# Designing a minibinder for a Phycisphaerae nucleotidyltransferase

The target was a nucleotidyltransferase from Phycisphaerae.

Target sequence: MVKQELTTRLRTAIEHSPYRPSIKSVAVFGSHLHGTAGPDSDIDVLIDFTPEATIGLLEFIEIQEQLTAALGRKVDLLTPQSLSKYFRNQVLHEAQPVYEA

Starting binder: DEEDEEIEELSKSIREEIKKINRFFFENFIGYDDDEKPDDNFEKMAAIITLSDLKKRAKRMADFRKNAKKFSKKEKQKLLKELEDLLKKLLSVQ

Co-folded model of the target and the binder:
Amino acid sequence: MVKQELTTRLRTAIEHSPYRPSIKSVAVFGSHLHGTAGPDSDIDVLIDFTPEATIGLLEFIEIQEQLTAALGRKVDLLTPQSLSKYFRNQVLHEAQPVYEA
Amino acid sequence: DEEDEEIEELSKSIREEIKKINRFFFENFIGYDDDEKPDDNFEKMAAIITLSDLKKRAKRMADFRKNAKKFSKKEKQKLLKELEDLLKKLLSVQ
Repeated sequence: MVKQELTTRLRTAIEHSPYRPSIKSVAVFGSHLHGTAGPDSDIDVLIDFTPEATIGLLEFIEIQEQLTAALGRKVDLLTPQSLSKYFRNQVLHEAQPVYEA
Repeated sequence: DEEDEEIEELSKSIREEIKKINRFFFENFIGYDDDEKPDDNFEKMAAIITLSDLKKRAKRMADFRKNAKKFSKKEKQKLLKELEDLLKKLLSVQ
């Protein structure tokens, strides 16, 4: 599973984000899920927003940059709707929850 | 003066395109999960623009929103055209 320090940093960053009220859940997937990622690997983060959220493209990018700064590693932020249909079910099944509203 | 008015109309037009693109992205890729949306929207978009390229364009839009004055008239004209073309491509996915 994902390393504890990574999940703690992610959770803390989200809890302090001005966008926290719009965020329903956050999870990690990809190579960091299995603990095989190198120290320079991008971190794949899955985010889901509340029904009340008004997060557009610019706000989405701002969140990605905030998480990148907090982790000191490039974060690749995705939503379930932005996942390729060929991977979506696998990613949703395997992703490790980090934050739940 | 007439050039100042033209520059302001350019800035207004750019802001309107940014709103349209921002809303489109929210409705199709960010907003609450809608089981009725076709699964192939992602694949159709990927044939037209990568998510990485879309994110790069978003940074230019954010820069304009923060400080439109840093953009020359020529840069505004170019940005407006780029945003109009982007929105047209995004709408063609539907």

All structures and binding effects described here were predicted by computation rather than measured.

1. I30F+L54F+M61V ranked far lower than the starting design. Binder I30 had nestled against target F49, I55 and F60, while binder L54 met target L57 and binder M61 met target L58. The aromatic rings may have crowded these hydrophobic sites, but the variant could not be placed reliably.

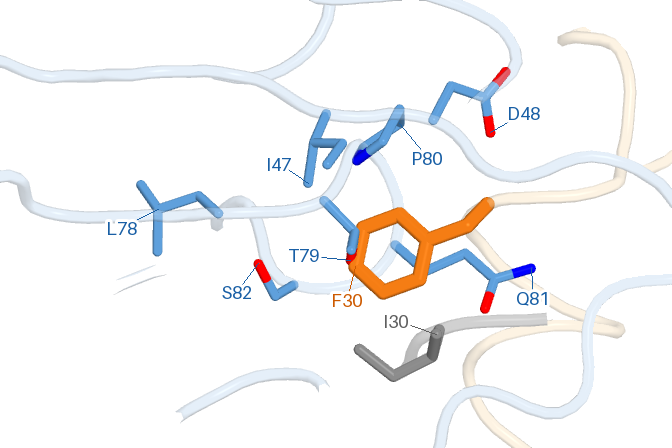
I30F overlaid on the earlier pose near target T79 and Q81, with the old side chain gray, the new one orange and target residues blue. Here and below, any dashes link polar atoms that lie close in one sampled model; the text follows the consensus of the predictions, so the two can differ.

2. F25L+I30L was predicted to bind much more weakly, with no dependable pose. Binder F25, on the first helix, had covered target L57 and F60. Both replacements stayed hydrophobic, suggesting that size and shape mattered here too.

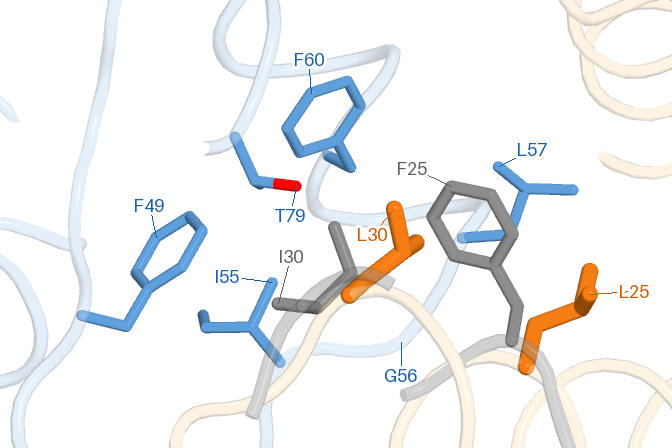
F25L and I30L beside target F49, I55, L57 and F60.

3. For I21L+A58M+R65V, computed binding went down sharply, and the placement was uncertain. Binder I21 had only grazed target L57, while the small binder A58 sat against it, perhaps leaving little room for methionine. Valine could not reproduce binder R65's salt bridge to target E59.

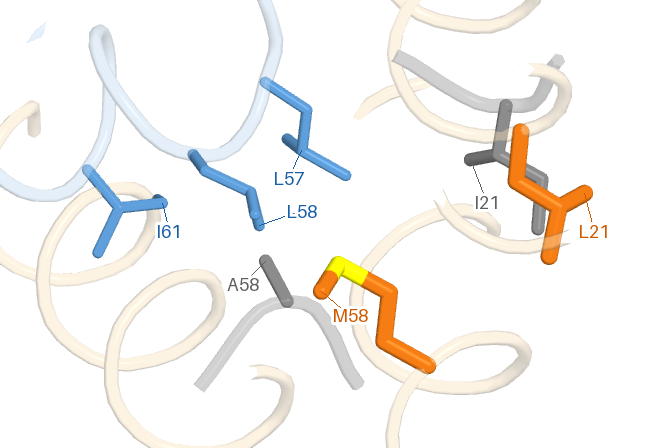
A58M and I21L overlaid on the earlier pose near target L57, L58 and I61.

4. Y32F+K55T+A62V was computed to be strongly unfavorable and gave no trustworthy complex. Binder K55, on the third helix, had formed a salt bridge with target D76 and hydrogen bonds with target Q64 and the L77 backbone. Short, neutral threonine was a likelier culprit than the mutations at binder Y32 and A62, which had lighter contacts.

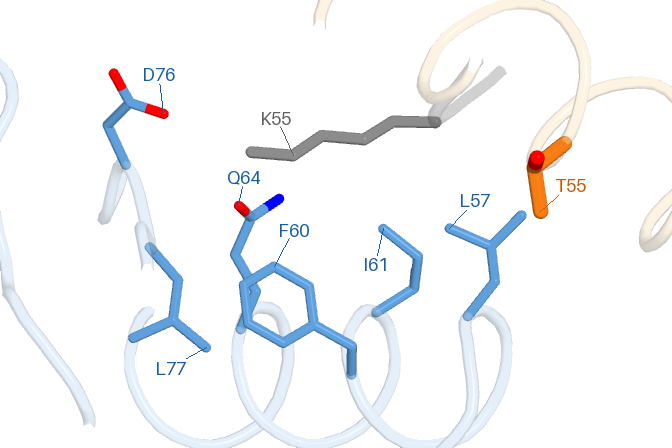
K55T overlaid on the earlier pose near target Q64, D76 and L77.

5. N22T+F42L ranked far lower, its binding mode unresolved. Binder N22 had hydrogen-bonded to target E59 and the backbone of target L57 and L58, a network threonine may have been too short to reach. On the second helix, leucine offered less surface than binder F42 for covering target S82, L83 and S84.

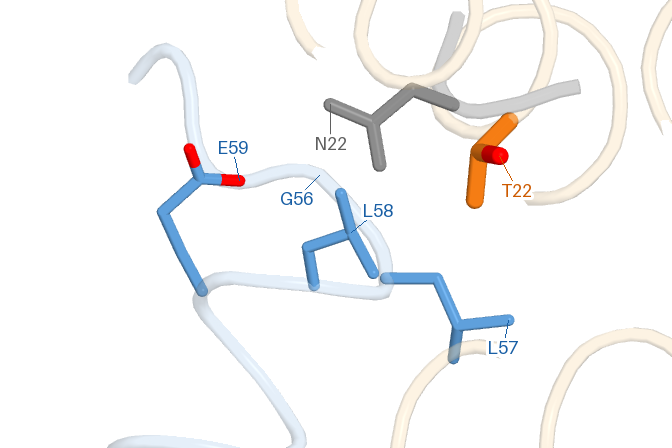
N22T beside target G56, L57, L58 and E59.

6. Computed binding fell steeply with F26E+Y32P+D39A, and no reliable pose emerged. The mutations put a charge where binder F26 had lain along target A53, T54 and I55, removed the ring touching target P51, and eliminated a salt bridge to target R88. The starting design remained the incumbent.

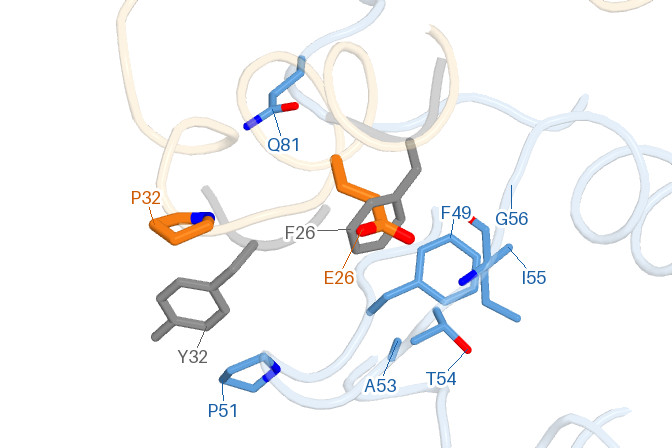
F26E and Y32P overlaid on the earlier pose near target P51, A53, T54 and I55.

7. F26H was predicted to bind more tightly and became the incumbent. Histidine kept the contacts with target T54 and I55 and added a hydrogen bond to the target A53 backbone. A polar ring probably suited this loop because it could both cover the surface and pair with exposed backbone.

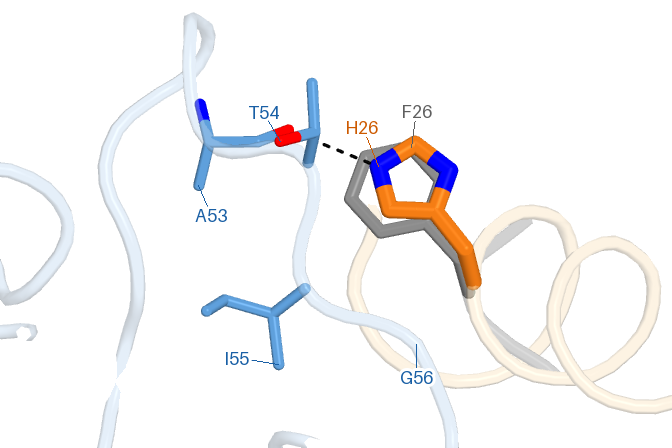
F26H beside target A53, T54, I55 and G56.

8. D39A+E43D+S52K ranked higher and was carried forward. Binder A39 gave up the salt bridge to target R88, and binder K52 made no lasting target contact. The shorter binder D43 traded contact with target K85 for a hydrogen bond to target S84, and binder I30 gained a backbone hydrogen bond to target Q81. These bonds may have outweighed the loss.

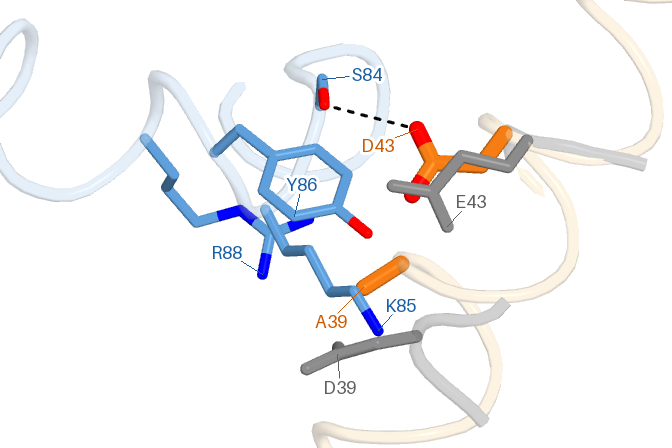
E43D and D39A near target S84, K85 and R88.

9. I30L alone was computed to be unfavorable. The binder's leucine still touched target I55 and F60 and picked up G56, but lost target F49 and the backbone bond to Q81. Since the two side chains are isomers, isoleucine's branching near the backbone apparently fitted this patch better.

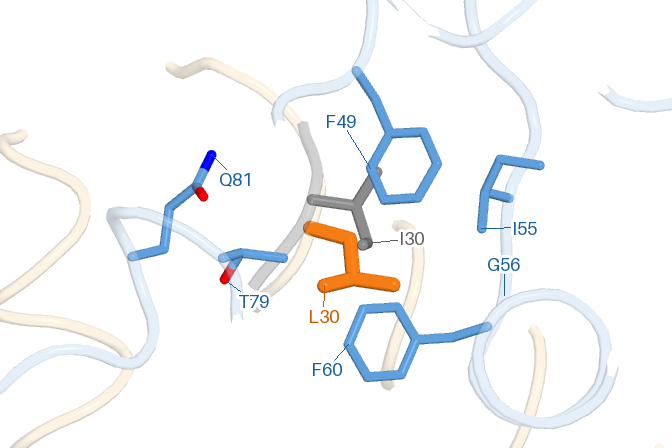
I30L among target F49, I55, G56, F60 and Q81.

10. I30S+P38Q+M61V was predicted to bind far more weakly and could not be positioned with confidence. Serine offered little to the hydrophobic patch around target F49 and F60, a plausible cost. However, binder P38, against target Q81, and binder M61, against target L58, changed as well.

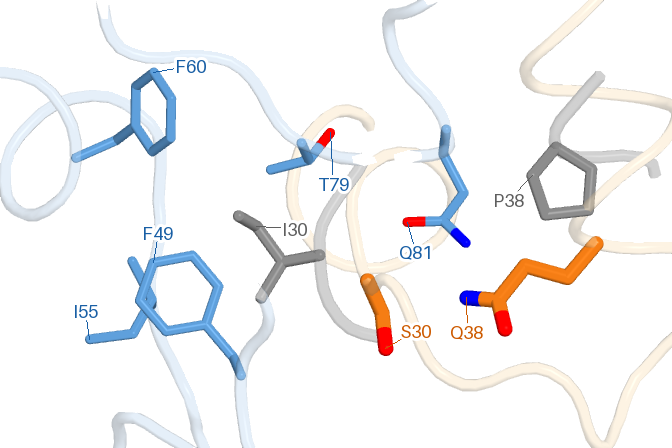
I30S and P38Q near target F49, F60 and Q81.

11. With A58G+K66R, computed binding went up, giving a new incumbent. Binder A58 had rested on target L57, whereas glycine only brushed target L57, L58 and I61. Neither lysine nor arginine at binder position 66 engaged the target consistently. The contacts did not explain the gain.

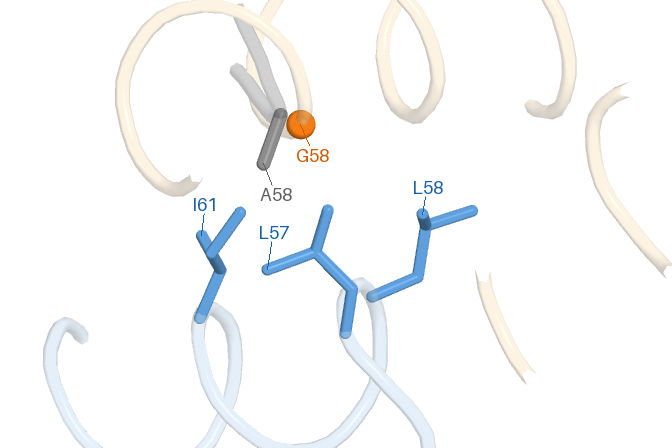
A58G beside target L57, L58 and I61.

12. F25A+K55L+G58N ranked far below the incumbent, with no credible pose. Alanine removed the binder ring covering target G56, L57 and F60, and leucine could not make binder K55's polar bonds. Asparagine also added polar bulk facing hydrophobic target residues. Any of these could have hurt.

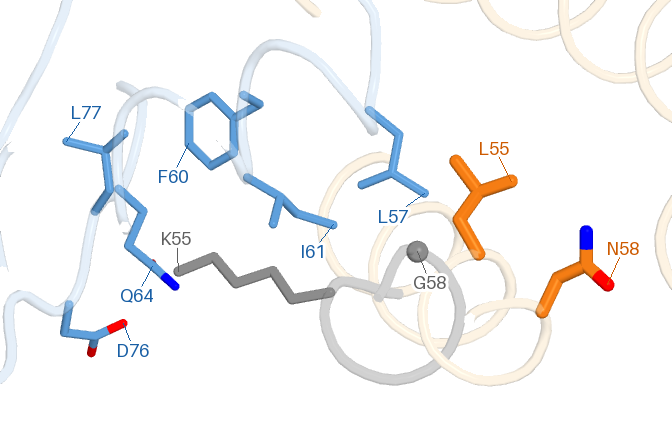
K55L and G58N overlaid on the earlier pose near target L57, Q64 and D76.

13. I30L+G31V+L51D was computed to be very unfavorable. Binder L51 had touched target L78, but aspartate sat near target D76, where like charges probably repelled. Binder L30 again missed target F49, and positions 30 and 31 lost their backbone bonds to target Q81. Binder F25 also slipped off target G56 and F60, and binder F29 lost its bond to target T79.

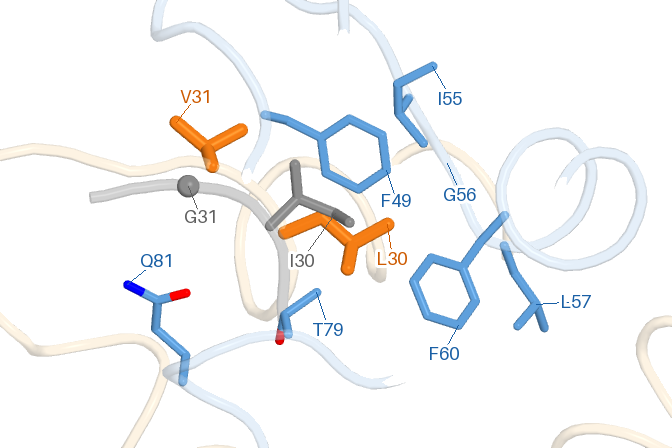
I30L and G31V near target F49, F60, T79 and Q81.

14. Computed binding dropped heavily for N22K+F25I+F29R, and the complex was poorly defined. Lysine might have complemented target E59, but was unlikely to reproduce binder N22's bonds to the target backbone. The binder also lost the rings at F25 and F29, which had met target F60 and S82, respectively.

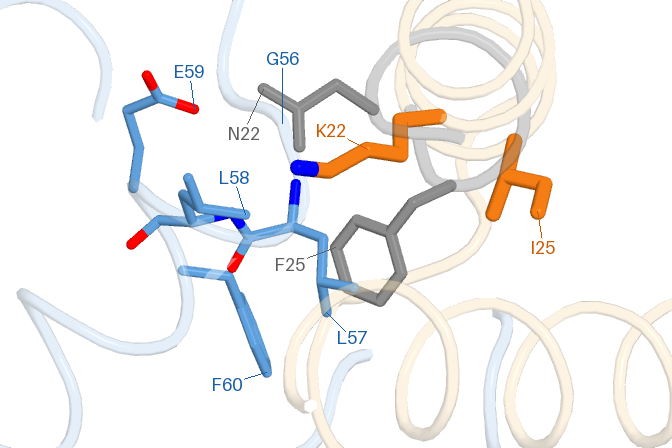
N22K and F25I overlaid on the earlier pose near target L57, L58, E59 and F60.

15. G31V+Y32P+A62L was predicted to bind more tightly and replaced the incumbent. Binder A62 had only skimmed target L58, but leucine reached target L58, I61 and E62, and binder R66 gained a salt bridge to target E62. In the binder loop, V31 kept the backbone bond to target Q81, while P32 gave up tyrosine's contacts with target D48, F49 and P51. The added helix contacts may have driven the gain, though A62L was never isolated.

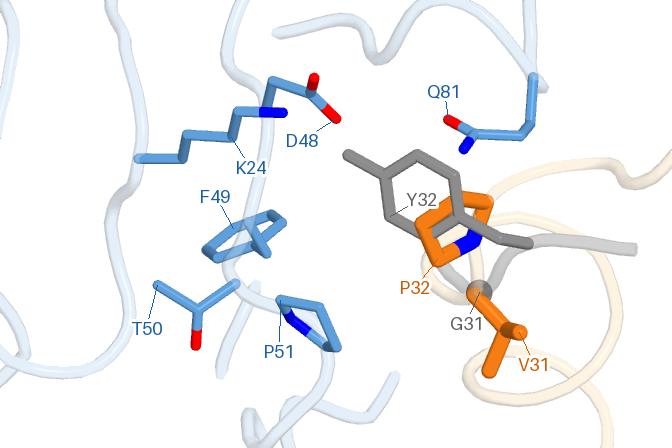
Y32P and G31V near target D48, F49, P51 and Q81.

16. I18Y+F29Q+K59Y ranked far lower, so the incumbent stayed. Binder Y18 lost contact with target L58, and binder Q29 lost the backbone bond to target T79 and the contact with S82. Binder Y59 exchanged a salt bridge to target E65 for contacts with target I61, Q64 and E65. The pose shifted, pulling binder H26 from target I55 and binder F42 from target L83, which probably outweighed the new contacts.

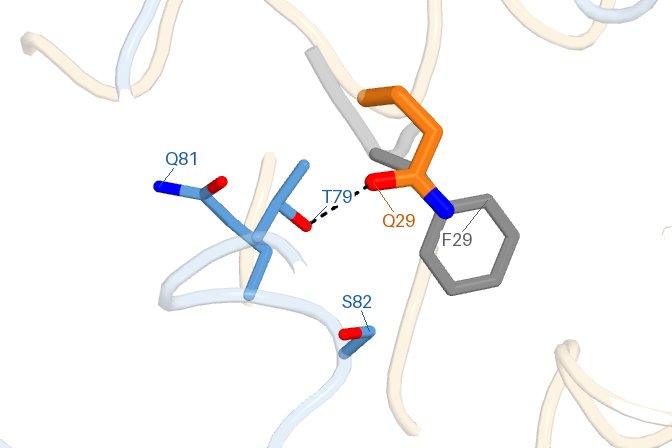
F29Q near target T79, Q81 and S82.

The best design was variant 15, carrying F26H+G31V+Y32P+D39A+E43D+S52K+A58G+A62L+K66R. It ranked far higher than the start and had a confidently predicted interface.

Final binder: DEEDEEIEELSKSIREEIKKINRFFHENFIVPDDDEKPADNFDKMAAIITLKDLKKRGKRMLDFRRNAKKFSKKEKQKLLKELEDLLKKLLSVQ

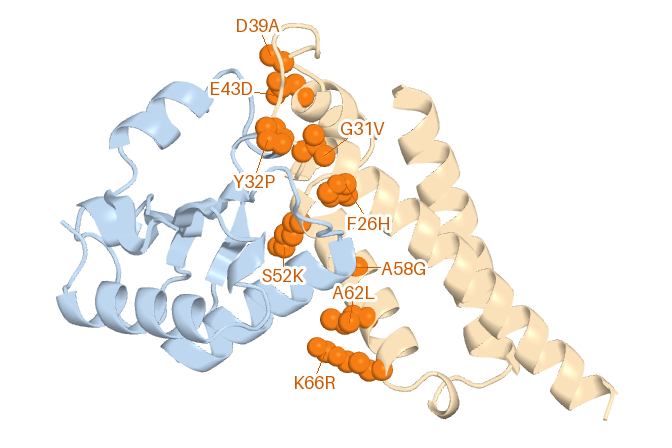
The final complex, with the target pale blue, the binder pale orange and side chains that differ from the start shown as orange spheres.

For this target, the predictions favored well-fitted hydrophobic side chains: binder F25 and I30 over target F49, I55, L57 and F60; binder I18, L54, M61 and L62 around target L57, L58 and I61; and binder F29, F42 and L51 along target L78 to S84. Binder position 58 did best when tiny.

They also favored hydrogen bonds to the target backbone from asparagine at binder position 22, histidine at 26 and lysine at 55, along with aspartate at 43 for target S84. Positive binder residues K55, K59, R65 and R66 complemented the target's acidic D76, E59, E62 and E65.

The predictions argued against replacing binder I30, even with leucine, and against placing an acid near target D76. Variants that replaced binder N22, F25, F29 or K55 all ranked far lower, although each carried other mutations. Only F26H and I30L were tested alone, making them the firmest lessons.